A helical surface that mixes acidic and basic side chains with a few exposed leucines poses a double problem: a binder must cover the nonpolar patches while giving the charged groups around them either a partner or access to water. Such a site, on a HEAT repeat domain-containing protein from Eubacteriales, was the target of a nanobody. All structures and binding effects described here were predicted by computation, and experiments might show otherwise.

Target sequence: MTDRRYSMSKTDKIEKLVKRAKSEKIIAFVNDKDPEVRKAAIAALGKLSDDKAVNTLIELLRNSDPDTRIDAVKALGDMALRERKEPQSKTHLQYLRNTEKDEKVLEAISDTLTIISNISRSGNA

Starting nanobody: QVQLVESGGGLVQVGGSLRLSCVVSGSVSITADIGWYRQAPGKRREMVADIIGDVPPYYAGSVKGRFTISRDNAKKTSYLQMNNVKPEDTGVYYCRLFDRKGYWGQGTQVTVSS

A model of the two together, with the target as the first chain:
Amino acid sequence: MTDRRYSMSKTDKIEKLVKRAKSEKIIAFVNDKDPEVRKAAIAALGKLSDDKAVNTLIELLRNSDPDTRIDAVKALGDMALRERKEPQSKTHLQYLRNTEKDEKVLEAISDTLTIISNISRSGNA
Amino acid sequence: QVQLVESGGGLVQVGGSLRLSCVVSGSVSITADIGWYRQAPGKRREMVADIIGDVPPYYAGSVKGRFTISRDNAKKTSYLQMNNVKPEDTGVYYCRLFDRKGYWGQGTQVTVSS
Repeated sequence: MTDRRYSMSKTDKIEKLVKRAKSEKIIAFVNDKDPEVRKAAIAALGKLSDDKAVNTLIELLRNSDPDTRIDAVKALGDMALRERKEPQSKTHLQYLRNTEKDEKVLEAISDTLTIISNISRSGNA
Repeated sequence: QVQLVESGGGLVQVGGSLRLSCVVSGSVSITADIGWYRQAPGKRREMVADIIGDVPPYYAGSVKGRFTISRDNAKKTSYLQMNNVKPEDTGVYYCRLFDRKGYWGQGTQVTVSS
């Protein structure tokens, strides 16, 4: 271990970047070597509303790592729930599940599509 | 409480057809988001099909073209039409409501015989 204990942790930096809505800087952590940092960055993008955050999460739906795909799926769901409107990502989730083979990713997609559908039902009530 | 009851299972010959039903009762949306799963002896439970909101239904590759999922929202019922059944289709079939809690039925046995 080097002098990393004297600097702000990457997850602490990501939290500060969310408060300042710095999507491009958070995106830089999406490919970090540390899986905890990658997971935190992806979740952080789900707390933002700009096009760069949305497009990054949609691209991650094609990532080779199923855990990354799950994280992106859940982050898109969180974004949709907070914005309370039918997101453009719905179509991307529909297409992903047609080729997806990982059972946990498939379950995450189904759970997220249910969240999105409930937004429409609440809006129609 | 939410309850799910599967029915329509039984013995079916290879190449035959069978229709499963899943009736949902309790406090649920009029549009029920239902998944069908199956578990063969000694294997993990696997997703077979689901029908969620207004999106096209999902089918596992092993059943695509042979099984059809549908629902009748007024009756809170999902149907799984199983055509051209194979020995691999033998197992217990479960329906699941895609709600935050993920309610499950008790299952209905399907046995494919030659």

Residues are numbered sequentially along each chain, not by an antibody scheme. In the starting model, the nanobody's CDR2 lay across target residues from Lys90 to Thr114, CDR1 reached the target's loop residue Arg121, and CDR3 paired with its Glu107 and Asp111.

The first candidate, A32S in CDR1, was predicted to be beneficial and was carried forward. The alanine had no stable partner, whereas the serine hydrogen-bonded to target Arg121. That bond apparently outweighed the loss of packing between binder Thr31 and the same arginine.

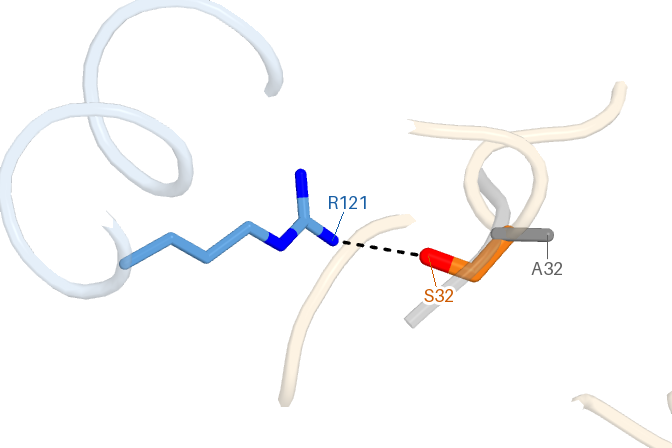
A32S beside target Arg121, with the old side chain in gray, the new one in orange and target residues in blue. Each close-up shows one of several predicted models, with close polar atoms joined by dashes; the discussion ignores those that don't recur across predictions.

D54T+R100S, spanning CDR2 and CDR3, was predicted to be strongly deleterious relative to the best design so far. Binder Asp54 had formed a salt bridge with target Lys90, and binder Arg100 had rested against target Ile115. The variant could not be placed reliably, and the cost cannot be divided between its substitutions.

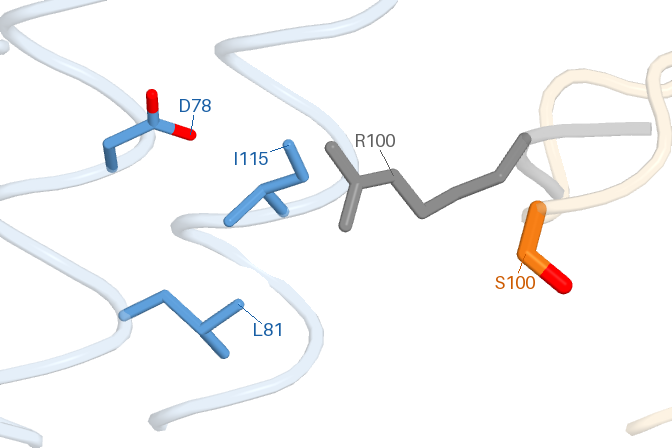
R100S laid onto the earlier pose, with target Asp78, Leu81 and Ile115.

G53R in CDR2 came out neutral in the prediction and was not kept. The glycine had only grazed target Ser117 and Arg121; the arginine made a backbone hydrogen bond with the former and lay against the latter, despite their like charges. Binder Ser32 lost its hydrogen bond and Asp54 its salt bridge, which may have cancelled the gains.

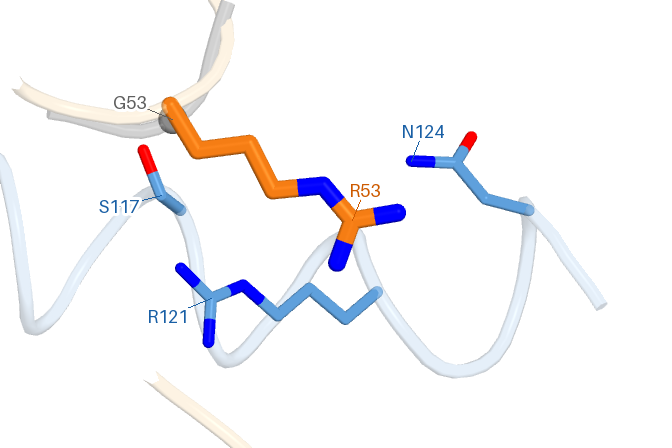
G53R with target Ser117, Arg121 and Asn124.

For I52L, also in CDR2, the predicted effect was severely deleterious. The isoleucine had nestled against target Ser110, Leu113 and Thr114, and with leucine no dependable binding mode emerged. Since the two are isomers, the fit probably depended on where the side chain branched.

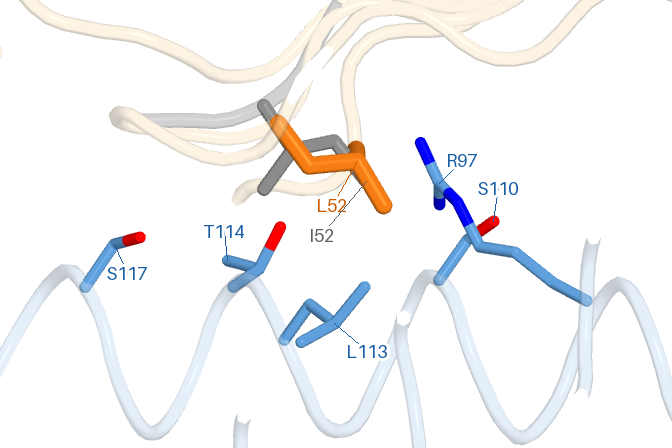
I52L superimposed on the earlier pose, near target Ser110, Leu113 and Thr114.

S32D+V55Q, in CDR1 and CDR2, was predicted to be highly deleterious. Both new residues found partners: the aspartate formed a salt bridge with target Arg121, and the glutamine hydrogen-bonded to target Gln94. However, the valine's packing against target Gln94 and Leu113 disappeared, as did contacts from neighboring CDR2 residues to target Lys90, Arg97 and Leu106. The new polar pairs seem to have been poor compensation for a loosened loop.

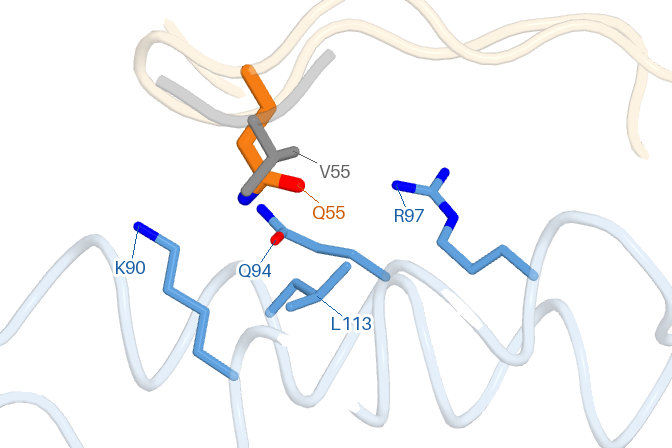
V55Q among target Lys90, Gln94, Arg97 and Leu113.

Another pair in these loops, I30H+D50N, was computed to be strongly deleterious. Binder Ile30 had leaned on target Asn118 and Arg121, while Asp50 had made a salt bridge to target Arg97 and a hydrogen bond to Ser110. Losing that charge is a plausible cause, but the variant's placement was uncertain and neither substitution was tested alone.

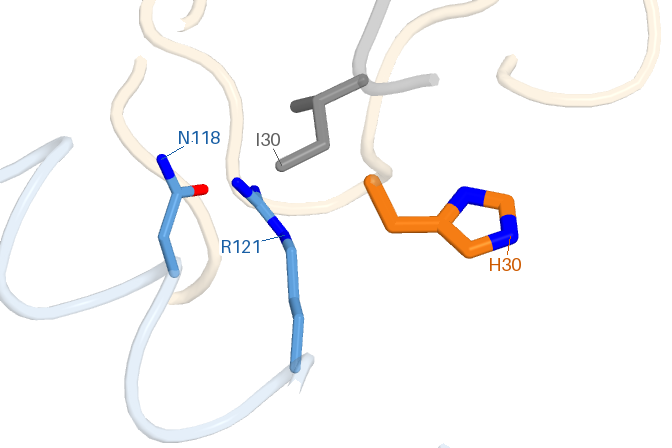
I30H laid onto the earlier pose, beside target Asn118 and Arg121.

D33E in CDR1 was predicted to be deleterious. The aspartate had hydrogen-bonded to target Thr114 and formed a salt bridge with Arg121. With glutamate, the nanobody docked differently, and this residue instead paired with target Lys90 and hydrogen-bonded to Gln94. The longer side chain may not have fitted the original arrangement.

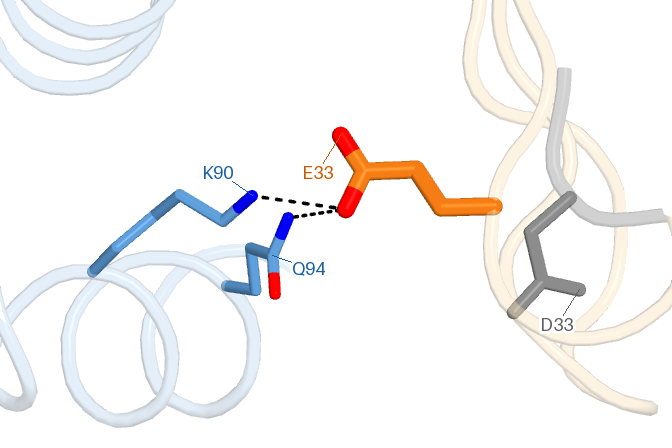
D33E with target Lys90 and Gln94, the old binder laid onto the new pose.

The CDR1 pair T31D+D33N was predicted to be beneficial, and it joined A32S in the best design so far. Where the threonine had lacked a steady contact, Asp31 lay against target Arg121 and made a backbone hydrogen bond with it. Asn33 gave up the salt bridge to that arginine, packed against target Thr114 and hydrogen-bonded to Ser117. Elsewhere, binder Val55 reached target Lys90, while binder Ile30 and Ser32 released Arg121 and Pro56 lost its backbone bond to target Arg97. Neither substitution can take sole credit, but the salt bridge was evidently dispensable in this combination.

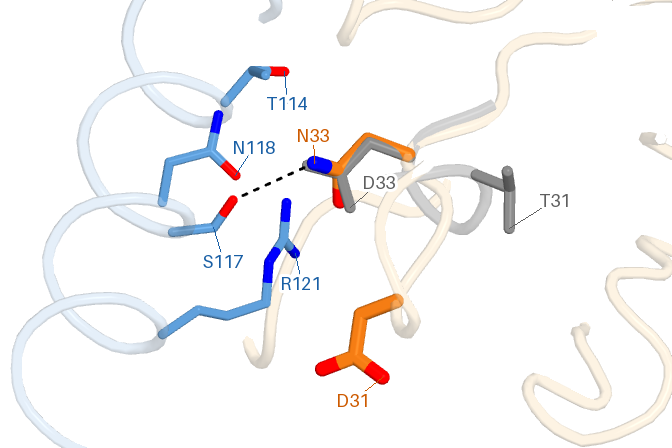
T31D+D33N with target Thr114, Ser117, Asn118 and Arg121.

Y58D in CDR2 had a strongly deleterious predicted effect. The tyrosine had covered target Arg97 and Leu106, and the variant gave no trustworthy complex. Although a carboxylate might attract arginine, it presumably could not replace the broad surface of the ring.

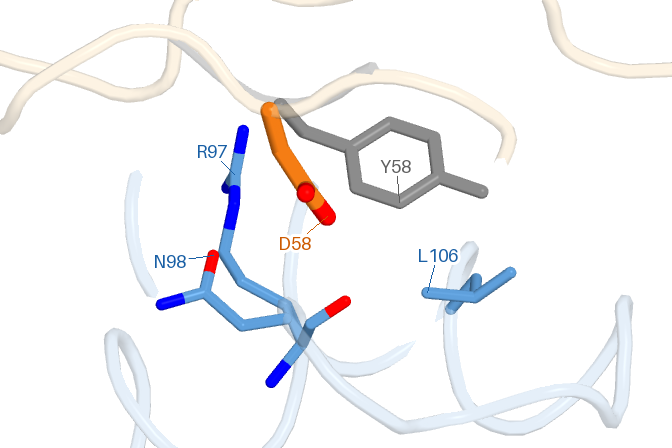
Y58D superimposed on the earlier pose, with target Arg97, Asn98 and Leu106.

In the same loop, P56N was predicted to be severely deleterious. The proline had merely brushed target Gln94 and Arg97, so its contacts do not explain why the variant could not be docked with confidence. Its ring may have held CDR2 in shape.

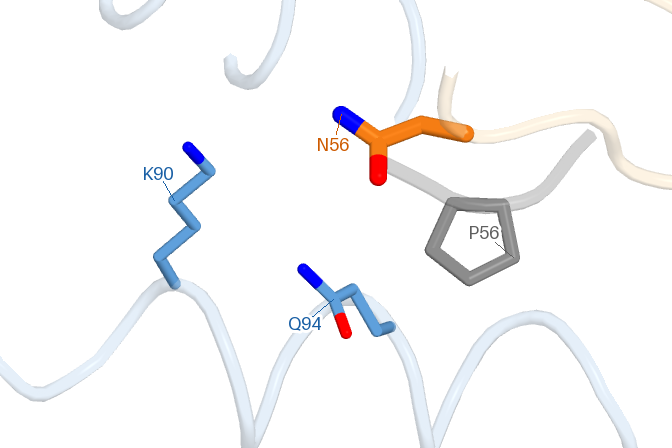
P56N laid onto the earlier pose, near target Lys90 and Gln94.

The charge reversal D50R was computed to be highly deleterious. It removed the binder aspartate that engaged target Arg97 and Ser110, leaving the binding mode unresolved. A long, positive side chain here would probably both crowd the helix and repel Arg97.

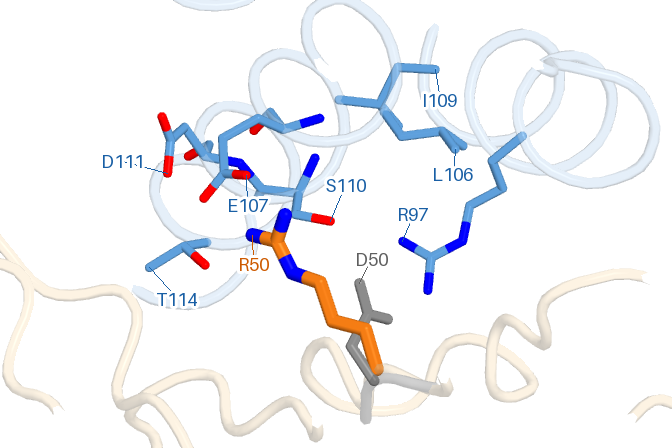
D50R superimposed on the earlier pose, with target residues including Arg97, Glu107 and Ser110.

S29E in CDR1 was predicted to be neutral and was set aside. The serine had hydrogen-bonded to target Arg121, whereas the glutamate found no lasting partner, which suggests that this bond contributed little.

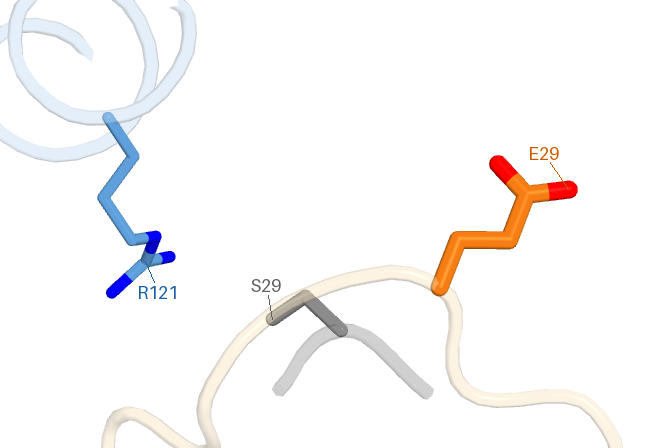
S29E and target Arg121.

With Y58N, the prediction was for a strongly deleterious change. No reliable complex remained once the tyrosine over target Arg97 and Leu106 was gone. Because a neutral amide fared poorly too, the earlier aspartate's charge was unlikely to have been the whole problem.

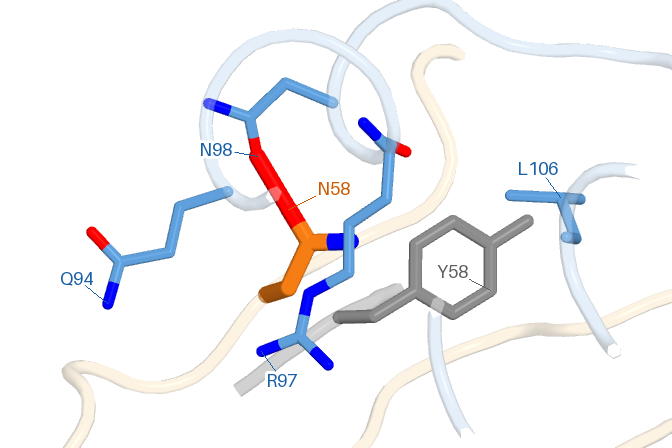
Y58N with target Gln94, Arg97, Asn98 and Leu106.

G53R, tried again with T31D+D33N now present, was predicted to be beneficial and was retained. Where glycine had scarcely reached target Ser117, the arginine hydrogen-bonded to that residue's backbone and to target Asn118, and lay against Arg121 despite the shared charge. Binder Asp31 lost its hold on Arg121, and at target Glu107 a hydrogen bond from binder Tyr37 gave way to packing by Arg96. The bond to Asn118, absent in the earlier attempt, may explain why the same substitution helped in this background.

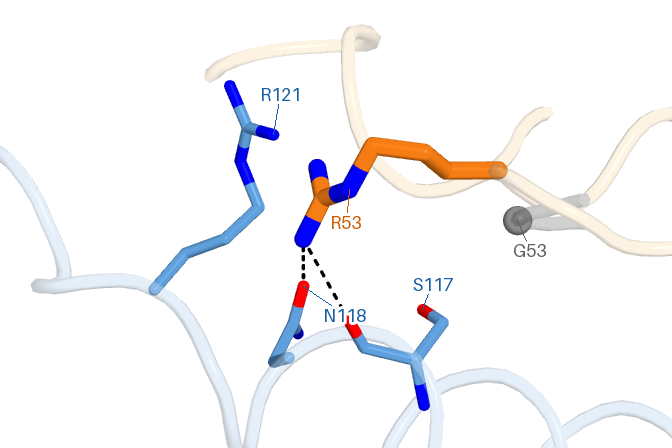
G53R with target Ser117, Asn118 and Arg121.

Next door, D54L was predicted to be strongly deleterious. The aspartate by then only skimmed target Lys90 and Gln94, and the leucine made a backbone hydrogen bond with Lys90, so direct contacts do not account for the loss. A negative charge near that lysine may still have mattered, or aspartate may have suited the loop's shape.

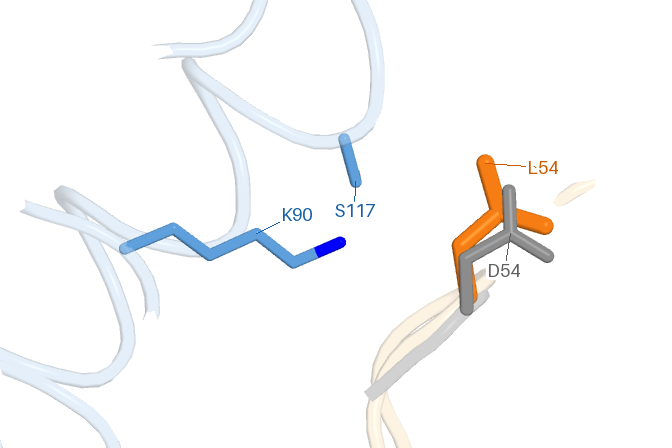
D54L with target Lys90 and Ser117.

I52L+R96S, in CDR2 and CDR3, was computed to be severely deleterious. Binder Ile52 had fitted against target Ser110 and Leu113, and Arg96 had formed salt bridges with target Glu107 and Asp111; the variant had no well-defined placement. Since I52L alone had been very costly in an earlier background, the arginine's share remained unknown.

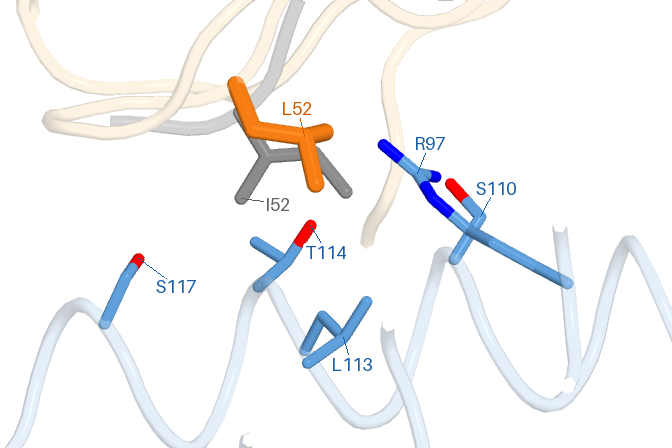
I52L laid onto the earlier pose, with target Arg97, Ser110 and Leu113.

Y58R was predicted to be highly deleterious. It replaced the ring over target Arg97 and Leu106 with a flexible cation, and the complex could not be modelled with confidence. Repulsion from Arg97 may have contributed, but lost aromatic packing is the explanation that fits the acidic, neutral and basic replacements alike.

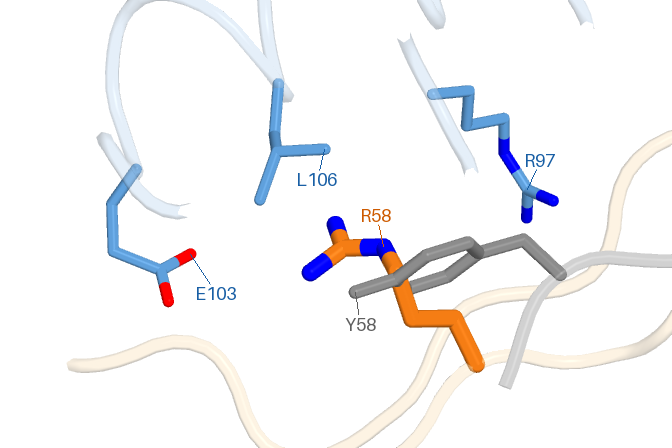
Y58R superimposed on the earlier pose, with target Arg97, Glu103 and Leu106.

The best design overall carried T31D+A32S+D33N+G53R. It was predicted to be far better than the starting nanobody, and its interface was modelled with confidence.

Final sequence: QVQLVESGGGLVQVGGSLRLSCVVSGSVSIDSNIGWYRQAPGKRREMVADIIRDVPPYYAGSVKGRFTISRDNAKKTSYLQMNNVKPEDTGVYYCRLFDRKGYWGQGTQVTVSS

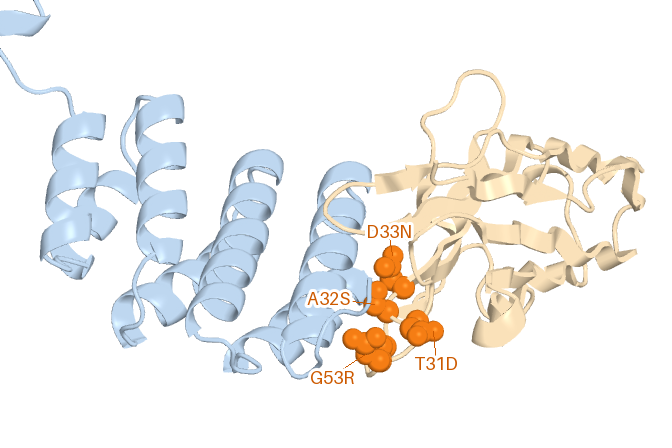
The final complex, with the target in pale blue, the binder in pale orange and the side chains that differ from the start as orange spheres.

Against this target, the predictions favored a CDR2 with an aromatic ring at position 58 over target Arg97 and Leu106, a short acid at 50 to engage Arg97 and Ser110, and isoleucine at 52 against Ser110 and Leu113. They also favored keeping the binder's Asp54 and Pro56, despite their sparse contacts, and probably Val55. From CDR3, Arg96 met the target's acidic pair Glu107 and Asp111, and Phe98 covered Thr114 and Ile115, although neither binder residue was tested alone.

Room for improvement lay near target Ser117, Asn118 and Arg121, where the models preferred polar binder residues: serine at 32, aspartate at 31 together with asparagine at 33, and, in that setting, arginine at 53. They disfavored lengthening the acid at 33, reversing the charge at 50, moving the branch at 52, and trading the ring at 58 for a charged side chain or a small amide.